# Reading a nanobody interface, change by change

The target is type I restriction endonuclease subunit M from Micrococcales, possibly just one domain of it.

Target sequence: MDPKDALRHYLDEQRTSLVGKLDGLDEYAIRRPLTPTGTNLLGLVKHVAWIQLGYFTIVFGRPPGRVAPYEREGGNPDDDMWAQADEPRDAILELHRYSAQQADATLAELPLDTPGVVPWWRPGHQEVTLHRIAVHVIVDTSRHAGQADILRETLDGRVGMKPDDPNIPGRTPQEWAEYCGRIEAAARTAAGLPSV

Starting nanobody (VHH) sequence: DVQLVESGGGLVQPGGSLRLSCAASGRIFRIWAMGWFRQAPGKEREFIGAISGFGGSTYYALSEKGRFTISRDNSKNTLYLQMNSLRPEDTAVYYCAAGAGKDLRPVSYYYYWGQGTLVTVSS

Structure prediction before any mutation:
């Protein structure tokens, strides 16, 4: 497999997994905070779109074509982490598609050893290659997709990186409860806590 | 690295105007957010305003909104500060800086600084 094809494949896989975590959920479920620090599904998609856009455009001297919400006058630093009440789901999905198109264009058009500069990293660590940025964004997108997996499970029990994920055992609710019971018992034993 | 050199400082009467320039060289100018700061004698550096990369949004300290205008010319690698209605309290060394981040007000988000240009507002 060509190195660019491999990088593009994993990036696209993680993008698809992340965006797919919105499927079948209503507007409240995708927008509400699901952790005490405000993490939410639609916000994860929005955030990754801005991360992907910045790393694959600004870093290589290409205009991003869009202005981030924290870059607007009156914007707050975390405004890329959640959707305003008047931001439609479809606008955020379009933003994500736009950012993916820009990232793919940079990957296709530039050699992997093309130098870039990340201005928001520390001095002495700002010089990068396209190869390094592709890996960095795959890692970042994968971490957020993993956060979305857990959030989705807490909402409706849906699990897996993708529909019908073969790495998820086919268990009945009773079999899941028995499995969780074994995990609980082992955790208590290892910690010196009484059995339940 | 980015090298920055301010110019255009000097003596000006109260109520007057002054235009500062900041010439940038080195790595791609347009990728950096650019800011203006000032430091009066015995005070810490004070944020005046900033302009995001690629000529995006401008941000101003609330106290300076309306009197000062920040602009950039990416073709000349130059940042500008237009100062109007100057007061004796505006007397300071004015610095340009290049940085990045989600909040462009803190000094800690700026990695490259010019040497400064003195502005004196006095009758």
């Amino acid at each position: 497999m060509d190195p660019k094809d491999a990088l593009r494949h994993y990036l696209d896989e993680q993008r698809t997994s992340l965006v797919g975590k919105l499927d079948g959920l209503d507007e409240y479920a995708i927008r509400r905070p699901l952790t005490p620090t405000g993490t939410n599904l639609l916000g994860l998609v929005k955030h990754v779109a801005w991360i992907q856009l910045g790393y694959f455009t600004i870093v290589f001297g290409r205009p991003p074509g869009r202005v981030a919400p924290y870059e607007r006058e009156g914007g707050n630093p975390d405004d890329d982490m959640w959707a305003q009440a008047d931001e439609p789901r479809d606008a955020i999905l379009e933003l994500h598609r736009y950012s993916a198109q820009q990232a793919d264009a940079t990957l296709a058009e530039l050699p992997l050893d093309t130098p870039g500069v990340v201005p928001w990293w520390r001095p002495g660590h700002q010089e990068v290659t396209l190869h390094r940025i592709a890996v960095h964004v795959i890692v970042d997108t994968s971490r957020h997709a993993g956060q979305a997996d857990i959030l989705r499970e807490t909402l409706d029990g849906r699990v897996g990186m993708k529909p019908d994920d073969p790495n998820i055992p086919g268990r009945t609710p009773q079999e899941w409860a028995e499995y969780c019971g074994r995990i609980e018992a082992a955790a208590r034993t290892a910690a010196g806590l009484p059995s339940v | 690295d980015v090298q920055l050199v301010e110019s255009g400082g000097g003596l000006v009467q109260p109520g007057g105007s002054l235009r500062l320039s900041c010439a940038a060289s080195g790595r791609i100018f347009r990728i950096w957010a650019m800011g203006w700061f000032r430091q009066a004698p015995g005070k810490e550096r004070e944020f005046i305003g900033a302009i995001s990369g690629f000529g995006g949004s401008t941000y101003y300290a609330l106290s300076e909104k309306g009197r000062f205008t920040i602009s950039r010319d990416n073709s000349k690698n130059t940042l500008y500060l237009q100062m109007n209605s100057l007061r004796p309290e505006d007397t300071a060394v004015y610095y340009c800086a290049a940085g990045a981040g989600k909040d462009l007000r803190p000094v800690s988000y700026y990695y490259y600084w010019g040497q400064g240009t003195l502005v004196t507002v006095s009758s």

Residues are numbered sequentially along each chain, without an antibody numbering scheme. The site is mostly loops. The binder's CDR2 lies along the target from Ile58 to Glu73, while CDR3 reaches target Tyr70, Pro77 and Asp80 and the loop from Pro119 to Gln126. CDR1 spans target Ile58, Gly61, Val117, Pro119 and Glu127.

All structures and binding effects here are computed, not measured. Each trial alters the best design so far, called the template, and is compared with it.

## The aromatic contacts of CDR2 and CDR3

Trial 1. Would you expect the F54W variant to bind less well than the template?

Result: Yes, weaker binding is predicted. Binder Phe54, in CDR2, rests against target Ile58 and the run of Gly61, Arg62, Pro63 and Pro64. The tryptophan variant cannot be placed reliably, so its contacts are unknown. The larger ring may not fit this surface.

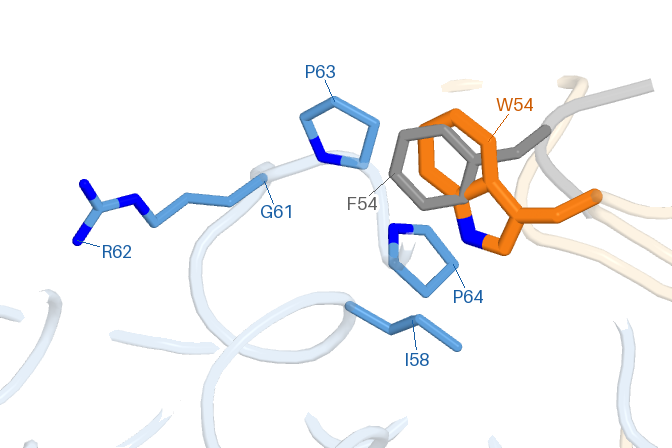
F54W is shown with the old side chain in gray, the new one in orange, and target Ile58 and Gly61 through Pro64 in blue. Throughout, dashed lines are the polar contacts of just the one model drawn; some don't hold up in repeat predictions, and the text doesn't count them.

Trial 2. Would you keep the Y111I variant or drop it?

Result: Drop it; predicted binding suffers badly. In CDR3, binder Tyr111 lies against target Trp121 and Pro123, ring-shaped partners that suit a flat aromatic face. Isoleucine is hydrophobic but branched and shorter, which may be why no convincing complex emerges.

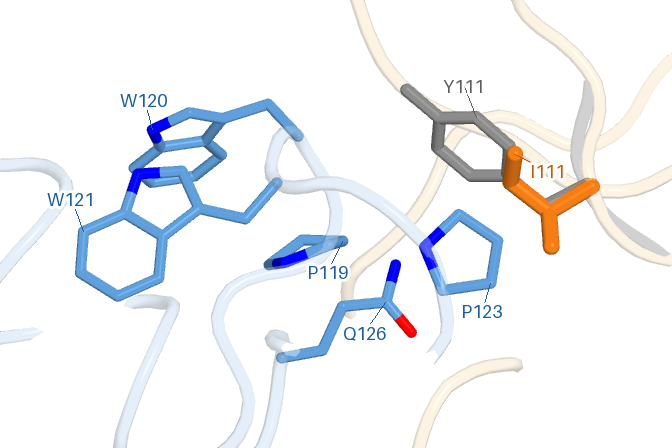
Y111I is laid onto the template's pose near target Pro119, Trp120, Trp121, Pro123 and Gln126.

Trial 3. Is binding predicted to be impaired by Y111W?

Result: Not at all; modelled binding is enhanced. Binder Trp111 keeps the contacts with target Trp121 and Pro123, adds Arg122, and hydrogen bonds to the backbone of Pro119. Its broader ring and NH donor seem well matched to this loop. Y111W joins the template.

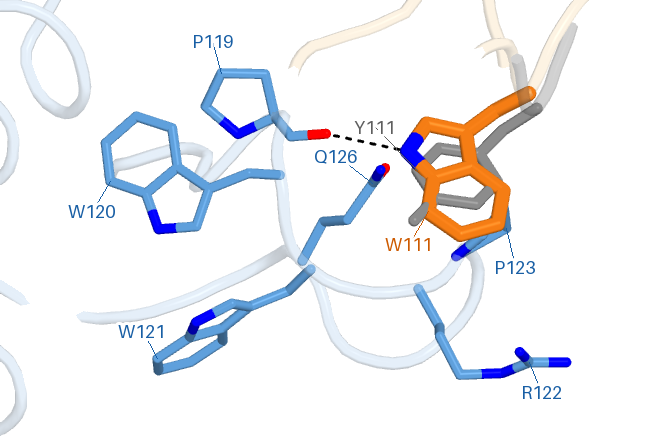
Y111W is shown with target Pro119 through Pro123 and Gln126.

Trial 4. Were the binder to carry G56Y, how would it fare?

Result: It is predicted to bind better than the template. Binder Gly56, in CDR2, only grazes target Val67, whereas tyrosine settles against Pro64 and Val67 and hydrogen bonds to the Gly65 backbone. Elsewhere, binder Arg30 gains packing with target Gly61, while binder Tyr59 and Asp103 lose theirs with target Glu73 and Pro77, respectively. Covering the nonpolar patch apparently outweighs those losses, and G56Y is carried forward.

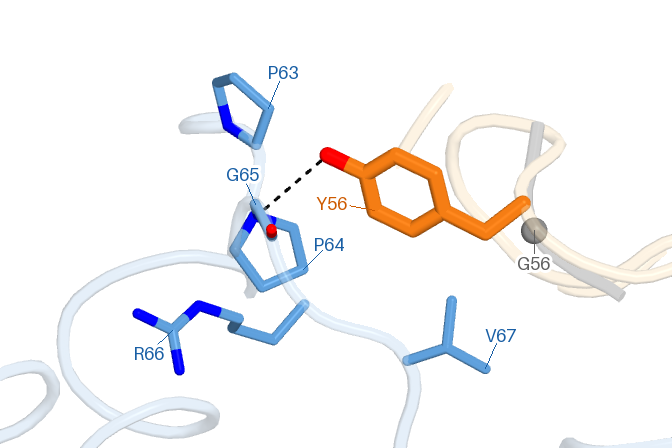
G56Y is shown beside the target stretch from Pro63 to Val67.

Trial 5. Does predicted binding rise after F54S/K102R?

Result: No, it falls sharply, and the variant has no dependable placement. Serine removes the binder's Phe54 ring from target Ile58 and the adjoining loop. Arginine replaces CDR3 Lys102, which lies against target Tyr70 and Pro77 and forms a salt bridge with Asp80. The charge survives in a bulkier shape, but either change could be responsible.

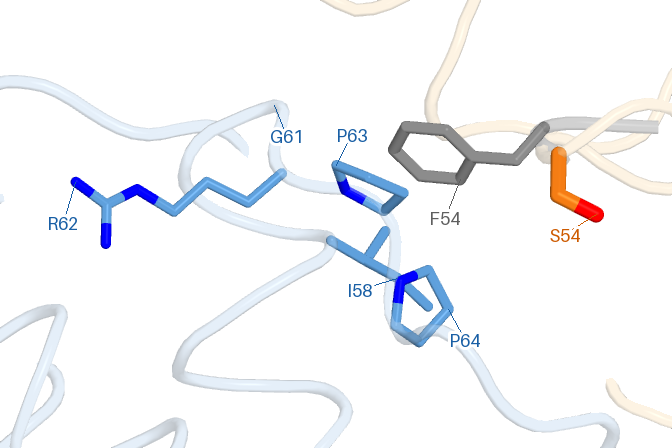
F54S, from the double variant laid onto the template's pose, is shown with target Ile58 and Gly61 through Pro64.

## CDR3 beside target Pro77

Trial 6. Is the D103F variant expected to bind less well than the template?

Result: Yes, weaker binding is predicted. Binder Asp103 only brushes target Pro77, and phenylalanine contacts both Tyr70 and Pro77. Binder Trp32 also gains target Val117, and binder Tyr59 regains target Glu73. However, binder Lys102 loses target Pro77 and its salt bridge to Asp80, and binder Ala100 loses target Pro119. The new ring seems to displace interactions worth more than its own.

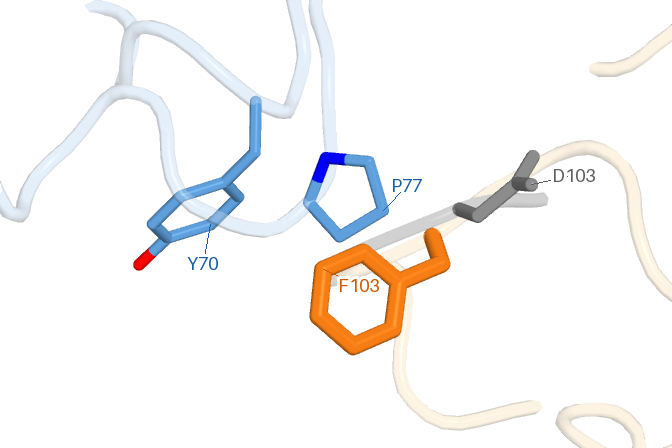
D103F is shown with target Tyr70 and Pro77.

Trial 7. Is the D103P variant one to keep or to drop?

Result: Drop it; computed binding is far weaker, with no trustworthy arrangement on the target. The faint contact between binder Asp103 and target Pro77 hardly explains so large a loss. Proline restricts the backbone and may distort CDR3 next to Lys102.

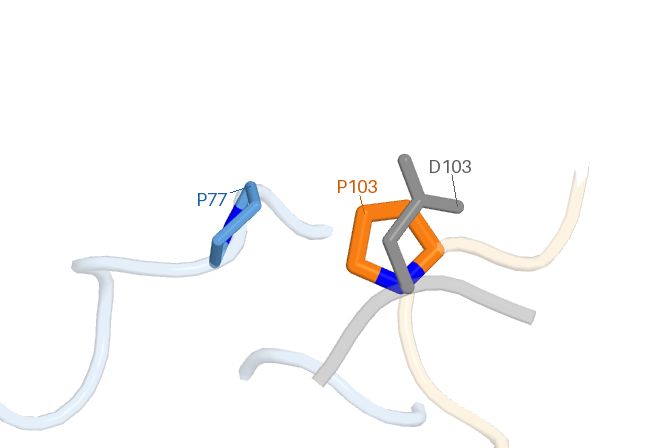
D103P is laid onto the template's pose beside target Pro77.

## Across the three binding loops

Trial 8. Is modelled binding impaired by F54S/Y56R?

Result: Yes, severely. The binder gives up both CDR2 rings that cover the target from Ile58 to Val67, and its position becomes uncertain. Serine is probably too small, and arginine too flexible and polar, to replace that packing. Both variants containing F54S fare very poorly, although neither isolates it.

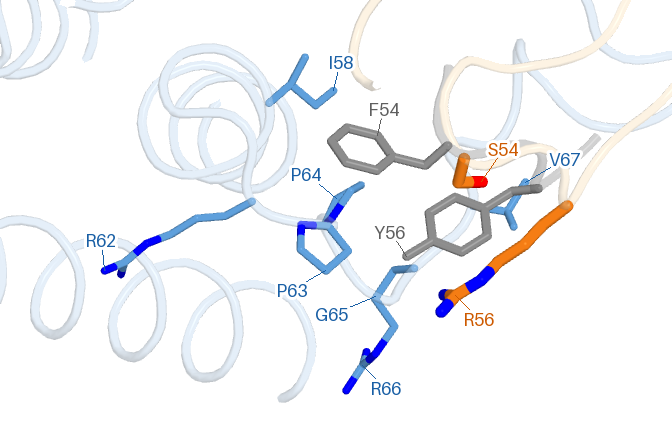
F54S/Y56R is laid onto the template's pose with target Ile58 and Arg62 through Val67.

Trial 9. How would a binder carrying W111Y compare with the template?

Result: It is expected to bind worse. Back at binder position 111, tyrosine holds target Pro123 but lacks tryptophan's packing with Trp121 and Arg122 and its hydrogen bond to Pro119. A new contact between binder Arg27 and target Gln126 does not appear to compensate. The preference for tryptophan thus persists with binder Tyr56 present.

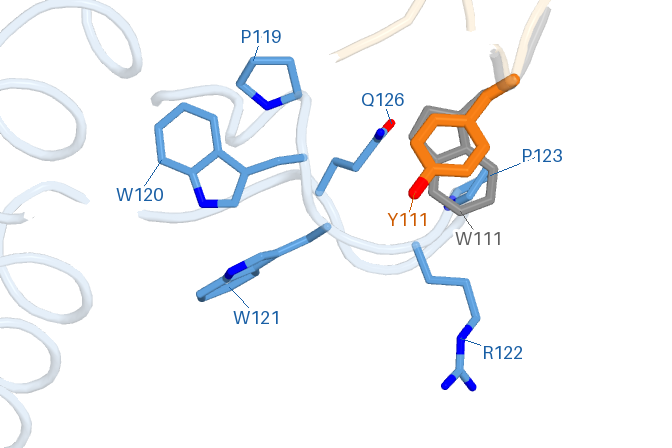
W111Y is shown with target Pro119 through Pro123 and Gln126.

Trial 10. Can you determine whether computed binding rises after Y56S/S57D?

Result: It is predicted to fall. Binder Ser56 makes no lasting contact where tyrosine engages target Pro64, Gly65 and Val67. Binder Asp57 reaches target Val67 but gives up serine's packing and backbone hydrogen bond with Glu71. The missing ring, an added acid near that glutamate, or both may account for the decline.

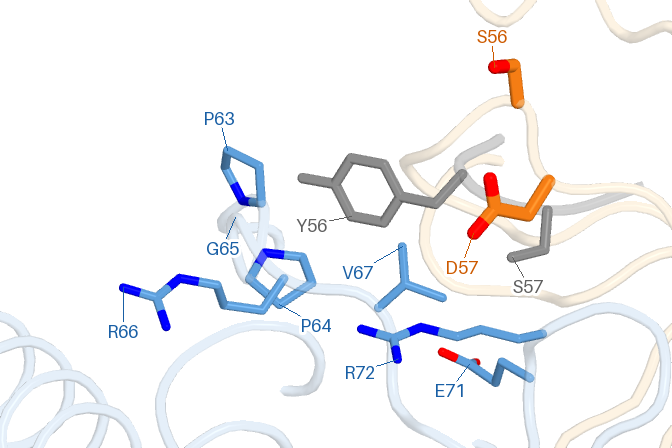
Y56S/S57D is shown with target Pro63 through Val67, Glu71 and Arg72.

Trial 11. Would you expect Y59D/K102Y to bind less well than the template?

Result: Yes, far weaker binding is expected, and no reliable complex is found. In the template, CDR2 Tyr59 lies against target Glu71 and hydrogen bonds to its backbone. Aspartate there could be repelled, while tyrosine at binder position 102 cannot form a salt bridge with target Asp80. Both changes look ill suited to an acidic surface, but their effects cannot be separated.

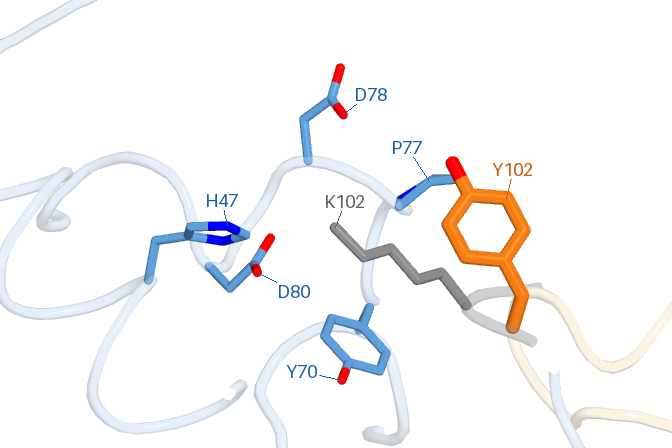
K102Y, from the double variant laid onto the template's pose, is shown with target His47, Tyr70, Pro77, Asp78 and Asp80.

Trial 12. Would you keep R30L or drop it?

Result: Drop it; predicted binding suffers. Binder Arg30, in CDR1, rests on target Gly61 and hydrogen bonds to its backbone. Leucine keeps no stable contact, probably because it is shorter and its side chain has no hydrogen bond donor.

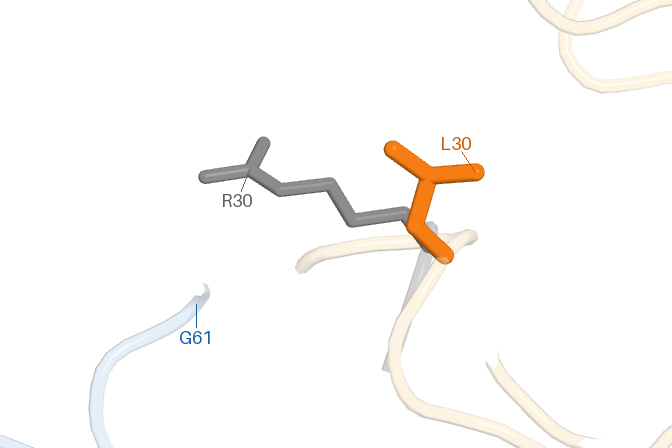
R30L is shown beside target Gly61.

Trial 13. Does G53Q/S108E impair modelled binding?

Result: Not at all; predicted binding improves. In CDR2, Gln53 reaches target Ile58, where glycine has no lasting contact. CDR3 position 108 makes no steady contact with either side chain. Binder Tyr59 trades its interactions with target Glu71 for packing against Glu73, and binder Asp103 settles onto target Pro77. Filling space beside target Ile58 is a plausible benefit, but neither change is tested alone. Both enter the template.

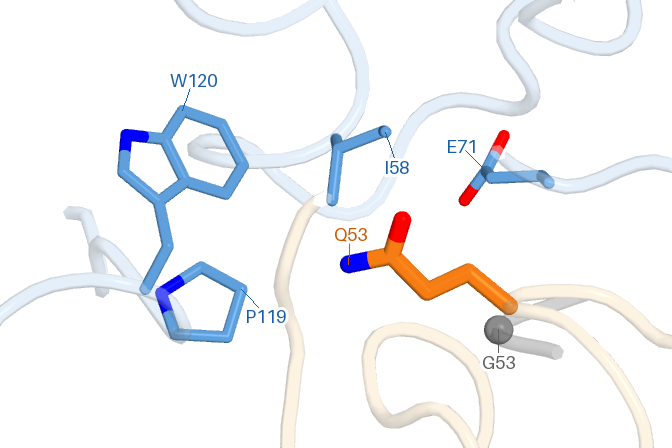
G53Q is shown with target Ile58, Glu71, Pro119 and Trp120.

## In and around the target's acidic stretch

Trial 14. Were the binder to carry K102M, how would it fare?

Result: It is predicted to fare far worse, with no credible bound position. Methionine resembles the nonpolar stem that binder Lys102 lays against target Tyr70 and Pro77, but lacks the charge that pairs with Asp80. This single change suggests that the salt bridge matters greatly.

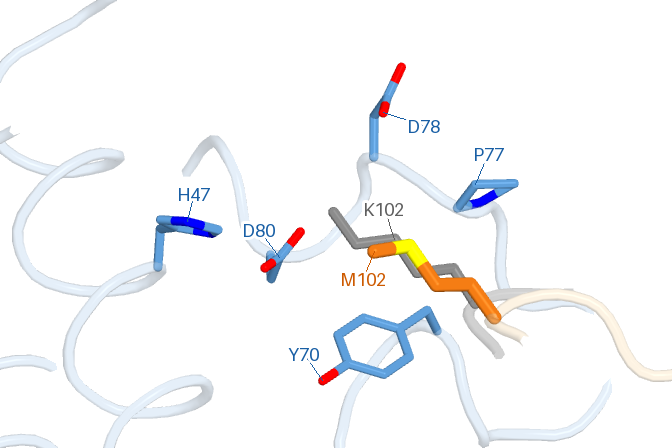
K102M is laid onto the template's pose with target His47, Tyr70, Pro77, Asp78 and Asp80.

Trial 15. Does computed binding rise after T58H?

Result: No, it stays about flat. Binder Thr58, in CDR2, merely skims target Glu73, and histidine finds no regular partner. Binder Tyr59 recovers its hydrogen bond to the target Glu71 backbone, while binder Asp103 loses its packing with target Pro77. These shifts may offset each other, and the template retains threonine.

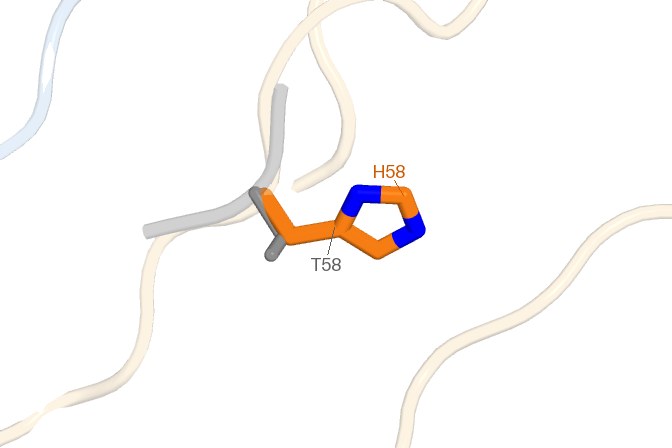
T58H is shown with no target residue close enough to be drawn.

Trial 16. Is the Y109S variant expected to bind less well than the template?

Result: No, better binding is predicted. Neither tyrosine nor serine at CDR3 position 109 consistently touches the target, and binder Tyr59 loses its packing with target Glu73. The contacts do not explain the gain, though an effect on loop shape is possible. Y109S is carried forward.

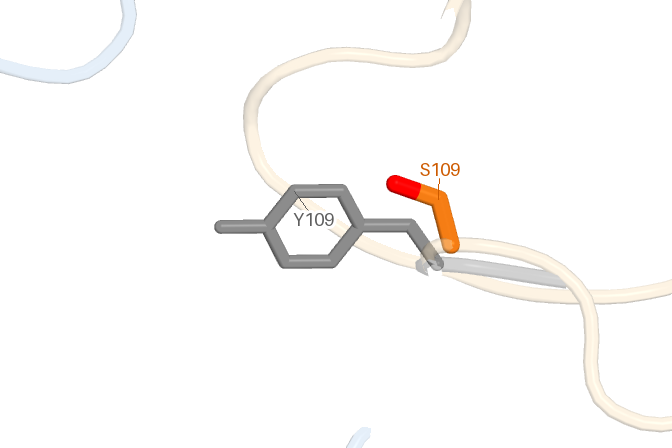
Y109S is shown without target residues, as none lies near enough.

Trial 17. Should the G101I variant be kept or dropped?

Result: Drop it; modelled binding suffers greatly. Binder Gly101, in CDR3, scarcely meets target Tyr70, whereas isoleucine presses against Tyr70 and Trp120. Binder Tyr59 also regains target Glu73. Added contacts alone cannot explain the loss. The loop may need glycine's small size or backbone freedom between binder Ala100 and Lys102.

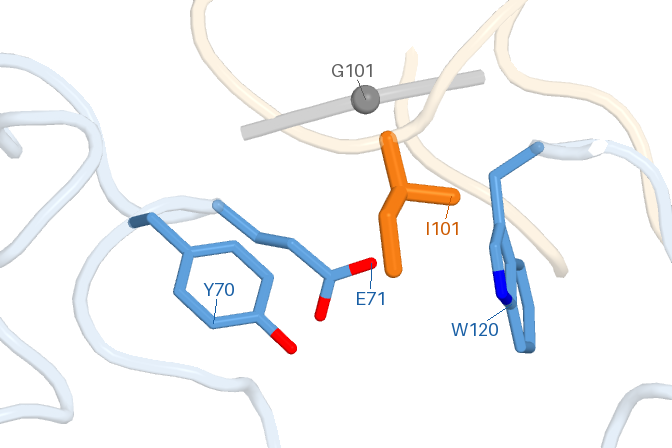
G101I is shown with target Tyr70, Glu71 and Trp120.

Trial 18. Is binding predicted to be impaired by D103E?

Result: Yes, heavily. Binder Asp103 sits against target Pro77 in this template, and the glutamate variant cannot be positioned with confidence despite having the same charge. Since phenylalanine and proline also do worse, aspartate's particular length and geometry may help shape CDR3.

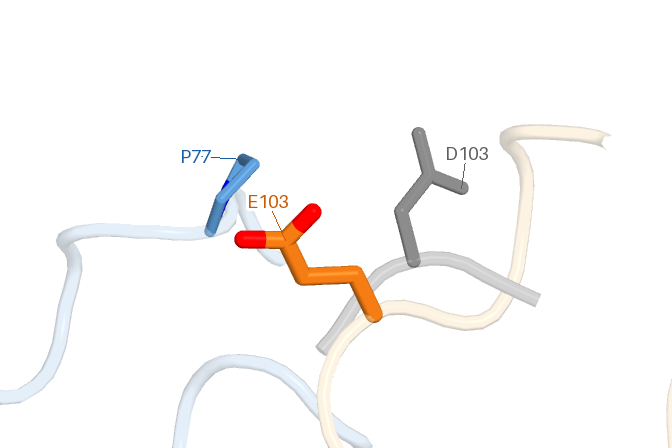
D103E is laid onto the template's pose next to target Pro77.

## The interface as a whole

The best design of the series comes from trial 16 and carries G53Q/G56Y/S108E/Y109S/Y111W. It is predicted to bind far better than the start, and its interface is modelled with confidence.

Final sequence: DVQLVESGGGLVQPGGSLRLSCAASGRIFRIWAMGWFRQAPGKEREFIGAISQFGYSTYYALSEKGRFTISRDNSKNTLYLQMNSLRPEDTAVYYCAAGAGKDLRPVESYWYWGQGTLVTVSS

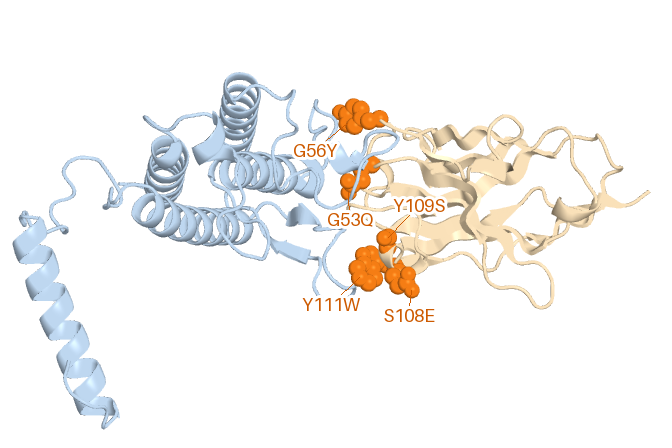
The whole final complex is shown with the target in pale blue, the binder in pale orange, and side chains that differ from the start as orange spheres.

The predictions favor a particular aromatic ring for each nonpolar patch. Binder Phe54 suits target Ile58 and Gly61 through Pro64, binder Tyr56 suits target Pro64 and Val67, and binder Trp111 suits target Trp121 through Pro123. Hydrogen bonds to the target backbone, from binder Arg30, Tyr56, Ser57, Tyr59 and Trp111, accompany this packing.

Opposite target Asp80, the predictions favor binder Lys102, flanked by a flexible Gly101 and a short Asp103. Binder Arg27 and framework Lys65 also pair with target acids, Glu127 and Glu73 respectively, though neither is varied. Binder Gln53 and Glu108 are favored as a pair, serine is preferred to tyrosine at 109, and position 58 tolerates histidine.

On the binder, the predictions argue against enlarging Phe54, stripping away the contacting rings, replacing Arg30 or Lys102 with nonpolar residues, and adding bulk or rigidity beside Lys102, even where that creates new contacts.